The target is the nicotinamide-nucleotide amidohydrolase PncC from Eubacteriales, possibly a single domain of it.

Target sequence: MITLTDIDVIKLLRKNNLNADTLQENVVAKLREKGVRLATAESCTGGLLSERITAVSGASDVFDFGVCTYANEMKHKVLGVSNETLSVLGAVSAETAMQMAEGARKISGADLAVSTTGIAGPTGGTPEKPIGLVFCGISTKDKSYAVKLMLGGSINKTNSRSYIRKLTSDAVFLTILSILQ

Starting nanobody, numbered sequentially rather than by an antibody scheme: QVQLVESGGGLVQAGGSLKVSCAASGRTSSIKNMAWFRQAPGKEREFVSGIIDGEFILYADSVKGRFTISRDNTKNTVSLQMDSLKPEDTAVYYCAALNKSFFLITTPDENLYWGQGTQVTVSS

Folding the sequences together gives this model.
């Protein structure tokens, strides 16, 4: 598993000459070019992935389904995340993120599904799972895996929740573009 | 086409060091992204380290702080210095390349150029 920091996400955007505020346009364009349908399963981002995708004209060509499963019971009921995974590893874990993405892909029939589960703050962190810890799940027909994000390290203290949520969405979109390249 | 040839594999004791190298030949002017993957017996091929367009470097969590990737652009060679080796680092190490400057090579993909692999064995 790889870990990306907020600095890594910002460097990747700069390196690729991508604008964080319009990144969703690149994602929709690439999905259309490759003929790939996307689904989303969101927790800490609260619908931000779906919002950014659907803000692009033509998104209905590539996006049929997104869900926000904010409570653990809804992750289980809606997406089929196992109760054992939730009780043993917790909602903020690579396995929960992978199962969320798998659930969204199965429900929607999408080619690619992505998920987010993490601790946006300002509260809810522990030494083991600090504020800014986010797991992004990825699911295709061939494989499921996770990317770990550590977005709390260089923070603007006044807007850390919004910062973490926004950078999570940027990291997910960068990951989608990397998969589809 | 592009050909990738790994070298420098071998047997080393735990705690030791080894350097593997990958030389690219053929139409190499289009090669922007290079990475190391590894495959242990009975396991899937996994990402180890990558270098994008000569500057952005990423490591798998399992090797961070022990492994160092570098690239010699004049020779189209990417190298992986492996320090503090552990028995779990035992694998065939594969060089991979992508002819696009976009993003990370972090997952095995049919669009990657692959080398033949070099065996690294770490004895306890």
């Amino acid at each position: 598993m790889i870990t990306l920091t907020d600095i890594d996400v910002i460097k990747l955007l700069r390196k690729n000459n991508l604008n964080a505020d319009t990144l969703q346009e690149n994602v929709v364009a690439k999905l259309r070019e490759k003929g790939v349908r996307l689904a989303t399963a969101e927790s800490c981002t609260g619908g931000l992935l779906s919002e950014r995708i659907t803000a692009v004209s033509g998104a209905s060509d590539v996006f049929d389904f997104g869900v926000c499963t904010y409570a653990n019971e809804m992750k289980h009921k809606v997406l089929g995340v196992s109760n054992e995974t939730l009780s043993v590893l917790g909602a903020v874990s690579a396995e929960t993120a992978m199962q969320m993405a798998e659930g969204a892909r199965k429900i929607s029939g999408a080619d690619l599904a992505v998920s987010t589960t993490g601790i946006a703050g300002p509260t809810g962190g522990t030494p083991e799972k600090p504020i800014g810890l986010v797991f992004c799940g990825i699911s295709t027909k061939d494989k499921s895996y996770a990317v770990k994000l550590m977005l709390g390290g260089s923070i603007n203290k006044t807007n850390s929740r919004s910062y973490i949520r926004k950078l999570t969405s940027d990291a997910v979109f960068l990951t989608i573009l990397s998969i589809l390249q | 086409q592009v050909q990738l040839v790994e070298s420098g594999g071998g047997l080393v004791q735990a705690g030791g060091s080894l350097k593997v190298s990958c030389a690219a030949s053929g139409r190499t002017s289009s090669i922007k992204n290079m990475a190391w993957f590894r495959q242990a017996p009975g396991k899937e091929r996994e990402f180890v380290s990558g270098i994008i367009d000569g500057e952005f470097i990423l490591y798998a969590d399992s090797v961070k702080g022990r492994f160092t990737i570098s690239r010699d652009n004049t020779k189209n060679t990417v190298s992986l210095q492996m320090d503090s080796l552990k028995p779990e680092d035992t694998a065939v190490y594969y060089c991979a390349a992508l002819n696009k400057s976009f993003f990370l090579i972090t997952t095995p993909d049919e669009n990657l150029y692959w080398g033949q692999g070099t065996q690294v064995t770490v004895s306890s």

All structures and outcomes here are computed, and none has been confirmed by experiment.

The first candidate changes binder Leu58 to Pro and Tyr59 to His in CDR2, which makes predicted binding far weaker. In the starting design, Leu58 rests against Ile2 and Leu4 in a target strand, while Tyr59 only grazes Ile2. The variant has no reliable pose, so its contacts are unknown. Proline lacks a backbone NH and may distort the binder's strand, though the histidine could also contribute. The starting design remains the incumbent, the design against which each candidate is judged.

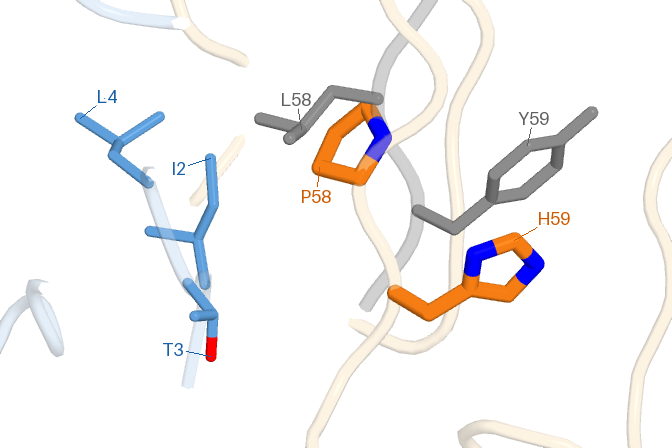
Leu58 to Pro and Tyr59 to His beside target Ile2, Thr3 and Leu4, with old side chains gray, new ones orange and target residues blue. These views use one predicted model apiece and draw its polar contacts as dashes; the text goes by what most predictions agree on, which may be fewer bonds.

According to the prediction, the variant with Phe103 to Ile and Thr107 to Gln, both in CDR3, binds better than the incumbent. Phe103 lies against Leu174 and Ser178 on a target helix. Ile103 instead meets Leu177 and Ser178, and its backbone hydrogen-bonds to target Gln181. Gln107 keeps the threonine's contacts with target Lys143 and Tyr145 and adds a hydrogen bond to the lysine, plausibly through its longer reach. Binder Leu58 loses touch with Leu4. Either substitution may supply the gain, and both are carried forward in the new incumbent.

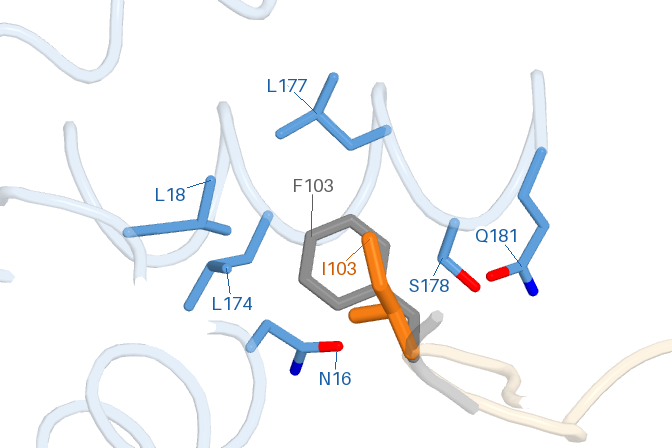
Phe103 to Ile among target Leu174, Leu177, Ser178 and Gln181.

After Phe102 to Ser and Thr106 to Asp in CDR3, predicted binding deteriorates sharply. In the incumbent, Phe102 leans on target Gln181 and makes a backbone hydrogen bond to Lys15, while Thr106 touches target Ile2. The variant cannot be placed with confidence. A charge beside the hydrophobic Ile2 could be costly, but this pair cannot separate that effect from the loss of the ring. Neither change is kept.

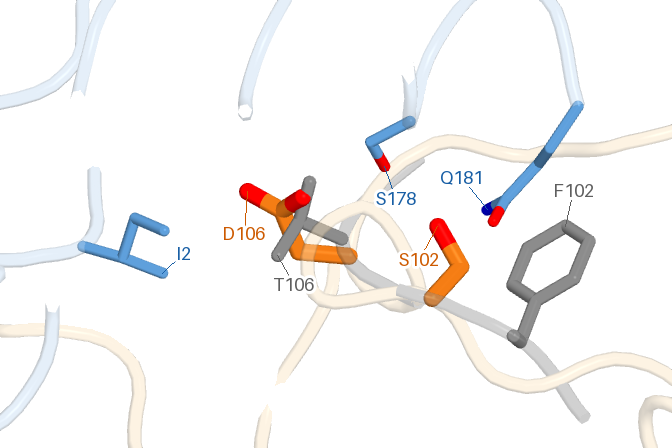
Phe102 to Ser and Thr106 to Asp, laid onto the earlier design's pose, with target Ile2, Ser178 and Gln181.

With Phe56 to Leu in CDR2 and Asp109 to Glu in CDR3, the binder is predicted to engage the target far less strongly than the incumbent does. Phe56 spreads across Asp8, Lys11, Leu12 and Lys15 on one face of a target helix, whereas Asp109 has no persistent partner. No dependable pose emerges. Leucine is hydrophobic too, but may cover this face less well than a flat ring. The incumbent stands.

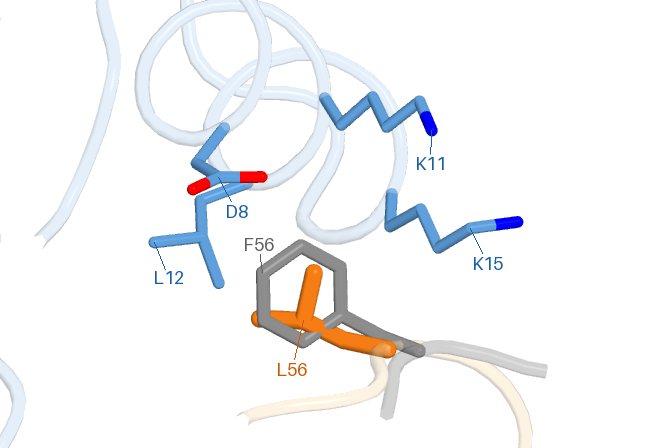
Phe56 to Leu against target Asp8, Lys11, Leu12 and Lys15.

Pairing Phe56 to Leu with Glu110 to Gln in CDR3 gives a binder expected to hold the target more loosely. Leu56 retains target Asp8 and Leu12 but loses both lysines, and neither residue at binder position 110 makes a lasting contact. Binder Leu58 shifts from Ile2 to Leu4, and Ile103 gains Leu174. Binder Asp61, in the framework, gives up its contact with Ile2 and its hydrogen bond to the backbone of Thr3. Reduced coverage of the helix is a likely cause of the decline, and the pair is discarded.

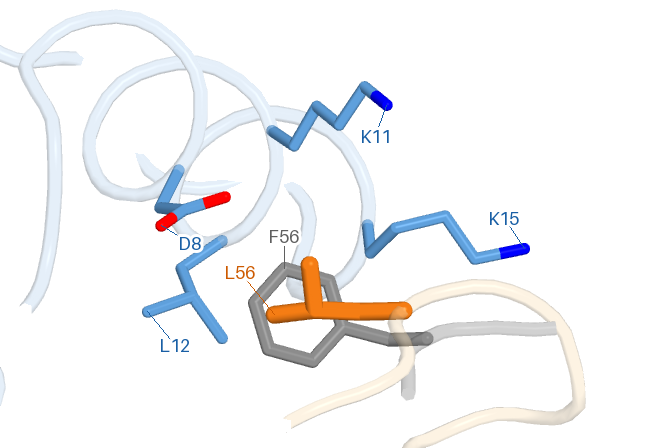
Phe56 to Leu with target Asp8, Lys11, Leu12 and Lys15.

Changing Asp53 to Glu and Phe56 to His in CDR2 makes predicted binding much weaker. Asp53 forms a salt bridge with target Lys15, but the longer Glu53 only brushes Lys15 and Asn16, and binder Glu55 takes over the bridge. His56 hydrogen-bonds to Asp8 and still touches Lys11 and Leu12, though no longer Lys15. Binder Leu58 again trades Ile2 for Leu4. Preserving a charge and a ring is apparently not enough when their reach and polarity change. The incumbent is retained.

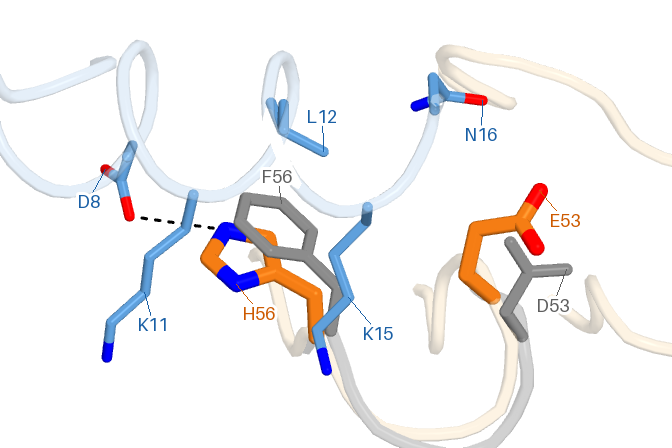
Asp53 to Glu and Phe56 to His beside target Asp8, Lys11, Leu12, Lys15 and Asn16.

According to the prediction, the variant with Leu58 to Val and Phe102 to Ser binds far worse than the incumbent. Leu58 ordinarily reaches target Ile2, and Phe102 contacts Lys15 and Gln181. The shorter valine might fall short of Ile2, but without a trustworthy pose the loss cannot be assigned to either substitution. Both are dropped.

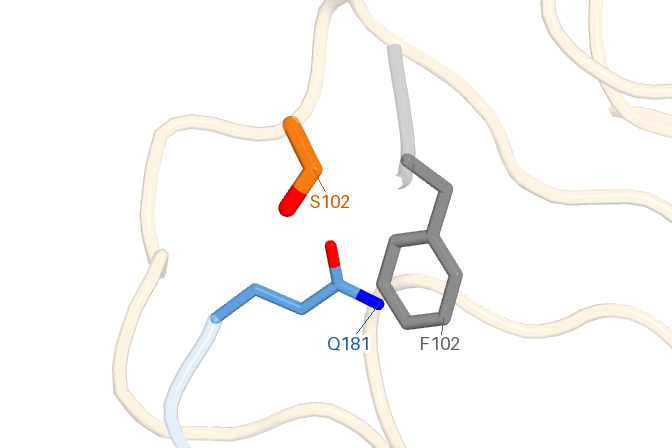
Phe102 to Ser, laid onto the earlier design's pose, near target Gln181.

Following Phe56 to His and Ile103 to Tyr, modelled binding deteriorates greatly. His56 again hydrogen-bonds to target Asp8 and touches Lys11, but leaves Leu12 and Lys15. Tyr103 meets Ser178 and Gln181 without the isoleucine's Leu177 contact or its backbone bond to Gln181. Binder Asp53 turns from Lys15 to Asn16 as Glu55 takes the salt bridge, and Asp61 loses Ile2 and the Thr3 backbone. The new polar contacts seem a poor exchange for hydrophobic ones on both helices, and the incumbent stays.

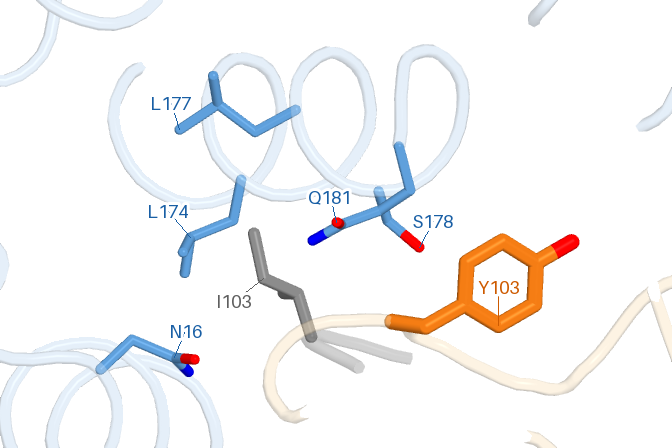
Ile103 to Tyr among target Leu174, Leu177, Ser178 and Gln181.

The variant with Asp53 to Glu and Phe102 to Asn is computed to engage the target much less strongly than the incumbent does. Glu53 makes no sustained contact, and the bridge to target Lys15 passes once more to binder Glu55. Asn102 touches and hydrogen-bonds to Gln181 but lacks the backbone bond to Lys15. Although binder Ile103 gains Asn16 and Leu174, the weakened hold around Lys15 may matter more. The candidate is set aside.

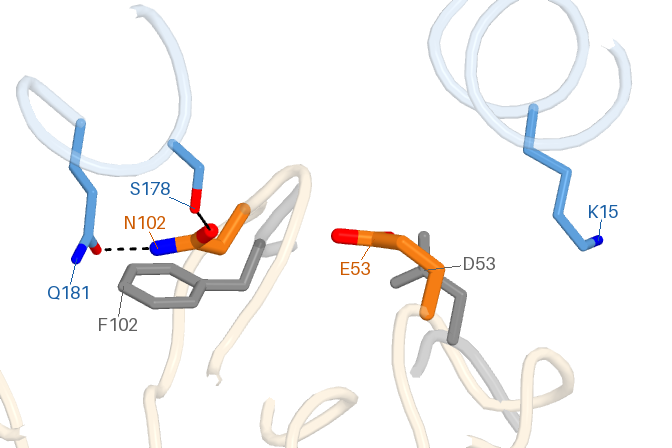
Asp53 to Glu and Phe102 to Asn near target Lys15, Ser178 and Gln181.

With Phe56 to Trp and Leu58 to Ser, the binder is expected to hold the target far more loosely. These substitutions alter both the ring covering the Asp8 to Lys15 stretch of target helix and the side chain lying against Ile2. The prediction settles on no credible arrangement. Tryptophan may be too bulky, or serine too small and polar, and the incumbent is unchanged.

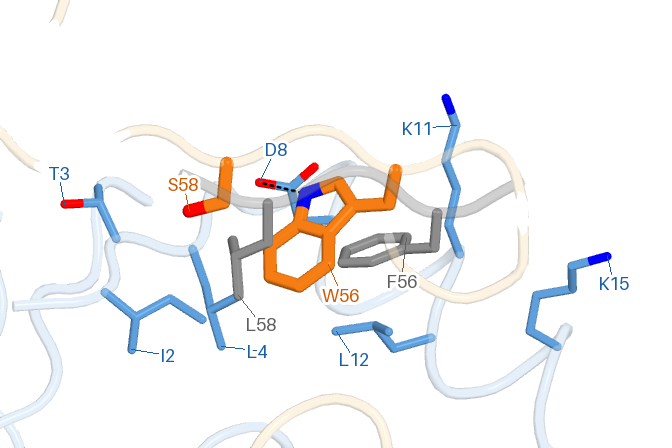
Phe56 to Trp and Leu58 to Ser with target Ile2, Leu4, Asp8, Lys11, Leu12 and Lys15.

Substituting Phe56 to Lys and Phe102 to Thr makes predicted binding far weaker. Both rings touch the target in the incumbent, Phe56 along the helix and Phe102 at Gln181, and the variant has no reliable pose. Lysine at position 56 would bring a positive charge close to target Lys11 and Lys15, so repulsion is plausible, though the threonine's share is unknown. Neither is adopted.

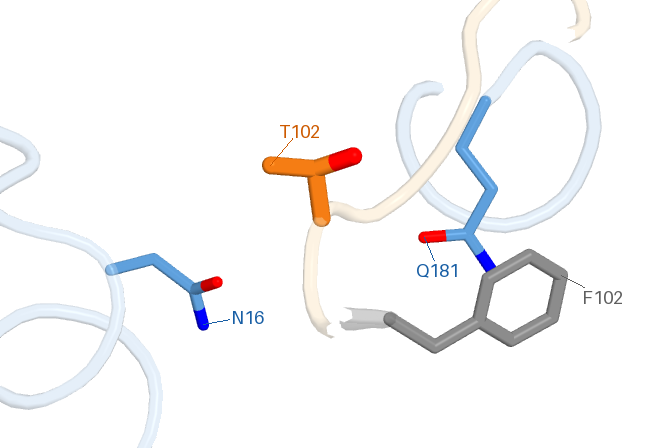
Phe102 to Thr, laid onto the earlier design's pose, near target Asn16 and Gln181.

According to the prediction, the variant with Ile103 to Met and Leu104 to Thr in CDR3 binds much worse than the incumbent. Leu104 touches target Leu12 while its backbone hydrogen-bonds to Ser178 and Gln181, linking two parts of the site. Thr104 engages only Ser178. Met103 is likewise left with Ser178, losing Leu177 and the bond to Gln181, and binder Asp53 cedes its salt bridge to Glu55. The loop appears to lose both hydrophobic contact and backbone anchoring, and the pair is rejected.

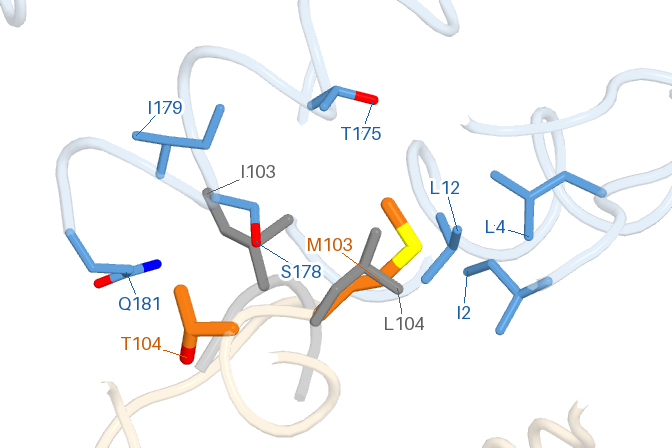
Ile103 to Met and Leu104 to Thr, with the old binder laid onto the new pose, near target Leu12, Ser178 and Gln181.

After Phe56 to Val and Leu104 to Ser, predicted binding deteriorates severely. Val56 keeps target Asp8, Lys11 and Leu12 but misses Lys15. Ser104 hydrogen-bonds to both the backbone and side chain of Ser178, yet loses Leu12 and Gln181. Binder Asp53 exchanges Lys15 for Asn16, Glu55 pairs with target Arg14, and both Leu58 and Asp61 leave Ile2. Added hydrogen bonds apparently cannot offset the lost nonpolar surface. The incumbent holds.

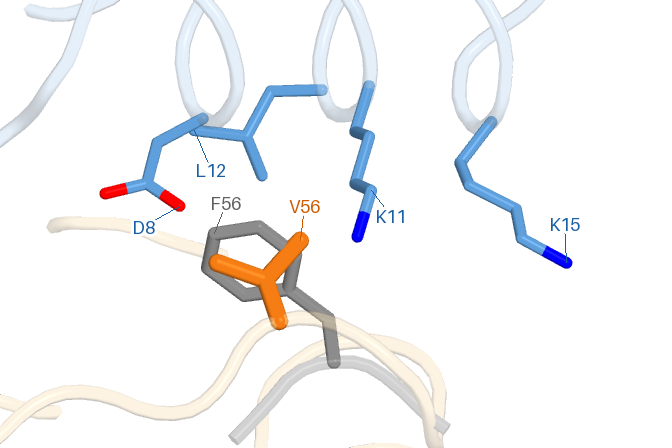
Phe56 to Val facing target Asp8, Lys11, Leu12 and Lys15.

The variant with Ile52 to Tyr in CDR2 and Ile103 to Thr is predicted to engage the target about as strongly as the incumbent does. Ile52 rests against target Lys15, which Tyr52 only skims. Thr103 makes slight contact with Ser178 and Gln181, losing Leu177 and the backbone bond. Meanwhile binder Phe102 gains Asn16 and Leu174, and Leu58 regains Leu4, which may compensate. With no clear advantage, the candidate is not carried forward.

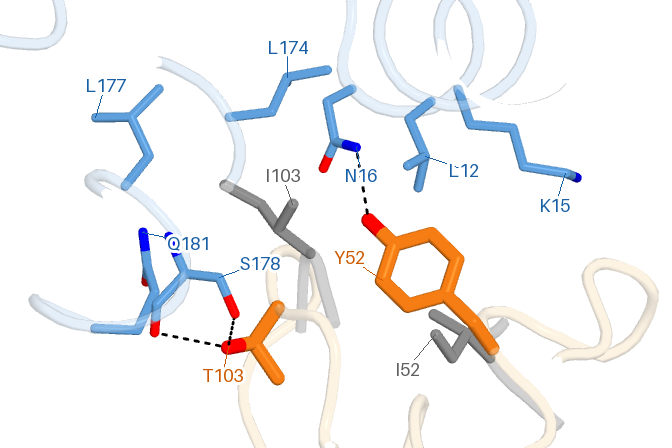
Ile52 to Tyr and Ile103 to Thr with target Lys15, Asn16, Leu174, Leu177, Ser178 and Gln181.

With Glu55 to Trp and Phe56 to Arg in CDR2, the binder is modelled as holding the target far more loosely. Glu55 has no regular partner in the incumbent, while Phe56 covers the helix bearing target Lys11 and Lys15. No convincing pose is found. Removing an acid and adding a base beside those lysines probably disfavors the approach, in addition to any cost of losing the phenyl ring. The incumbent remains.

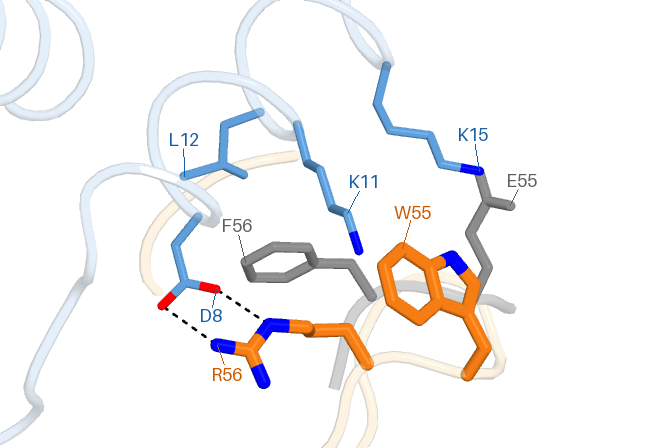
Glu55 to Trp and Phe56 to Arg beside target Asp8, Lys11, Leu12 and Lys15.

Combining Phe102 to Ser with Glu110 to Gln makes predicted binding stronger. Ser102 preserves the backbone bond to target Lys15 and replaces the ring's contact with Gln181 by a hydrogen bond. Gln110 bonds to the backbone of target Ser178, plausibly because an amide can donate a hydrogen bond where a carboxylate cannot. Binder Asp109 also gains a salt bridge with Lys143. Both substitutions have appeared in losing pairs, so either their earlier partners did the damage or their value depends on context. Together they are carried into the new incumbent.

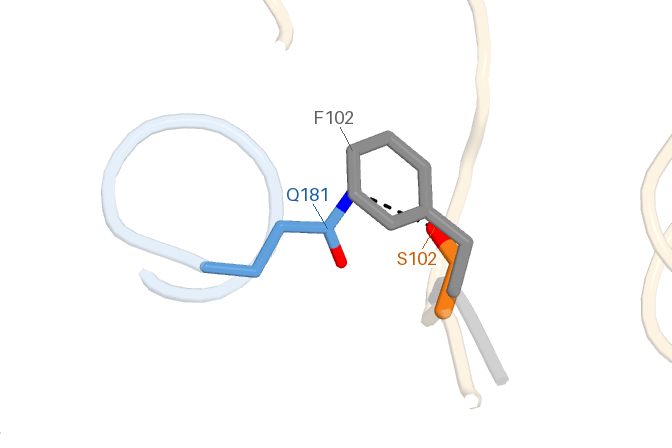
Phe102 to Ser beside target Gln181.

According to the prediction, the variant with Leu98 to Gly and Thr106 to Asp in CDR3 binds far worse than this incumbent. Position 98 has no steady contact in either form, and Asp106 still touches target Ile2. However, binder Asp61 loses Ile2 and the Thr3 backbone, and Ser102 loses its bond to Lys15, although Ser101 gains a backbone bond to Gln181 and Ile103 reaches Leu12 and Thr175. Glycine may loosen the loop, or the aspartate may sit poorly against a hydrophobic neighbor. Neither is kept.

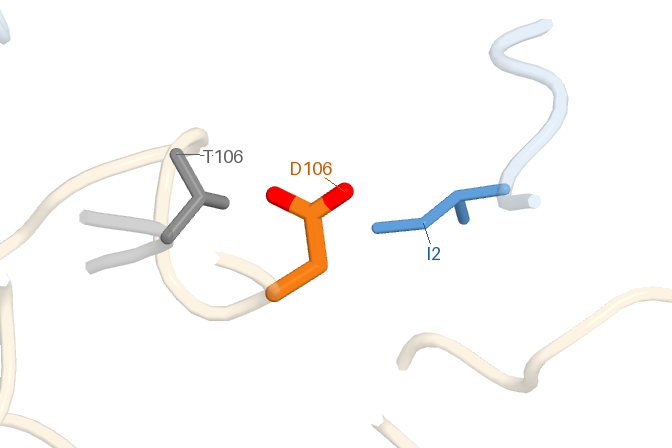
Thr106 to Asp beside target Ile2.

The best design overall carries Phe102 to Ser, Phe103 to Ile, Thr107 to Gln and Glu110 to Gln. Its interface is modelled with confidence, and its predicted binding is far better than that of the start.

Final sequence: QVQLVESGGGLVQAGGSLKVSCAASGRTSSIKNMAWFRQAPGKEREFVSGIIDGEFILYADSVKGRFTISRDNTKNTVSLQMDSLKPEDTAVYYCAALNKSSILITQPDQNLYWGQGTQVTVSS

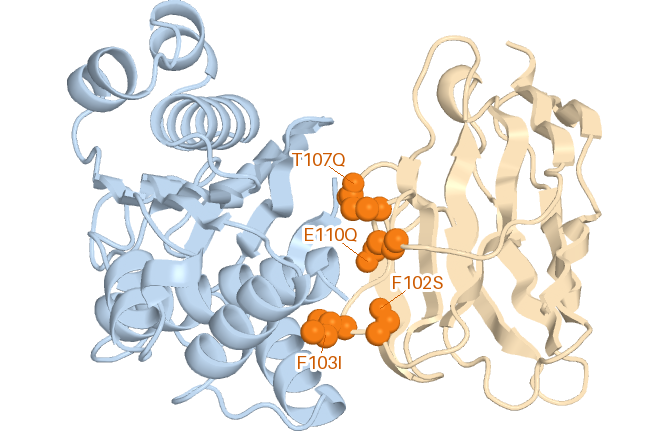
The whole final complex, with the target pale blue, the binder pale orange and the side chains that differ from the start as orange spheres.

The predictions favor a binder that grips the target's N-terminal strand and two helices together. At the strand, binder Phe47, Leu58 and Thr106 surround target Ile2, while Asp61 hydrogen-bonds to Met1 and Thr3. On the helix from Asp8 to Lys15, they favor phenylalanine at binder position 56 and the short acid Asp53 paired with Lys15. Every candidate that replaces either fares worse, although each also carries a second substitution.

Toward the target's C-terminus, the favored arrangement has Leu104 reaching Leu12 and Ile103 lying against Leu174 and Leu177, with their backbones bonded to Ser178 or Gln181. Position 103 appears the more forgiving, since one threonine variant holds level. Around this core, the predictions favor polar partners: Ser102 for Lys15 and Gln181, Gln110 for the Ser178 backbone, and Gln107 and Asp109 for Lys143.

They argue against positive charge, smaller side chains or a polar ring at position 56, a longer acid at 53, proline or shorter residues at 58, small polar residues at 104 and aspartate at 106. New hydrogen bonds are favored chiefly where they leave the hydrophobic core and the Asp53 salt bridge in place.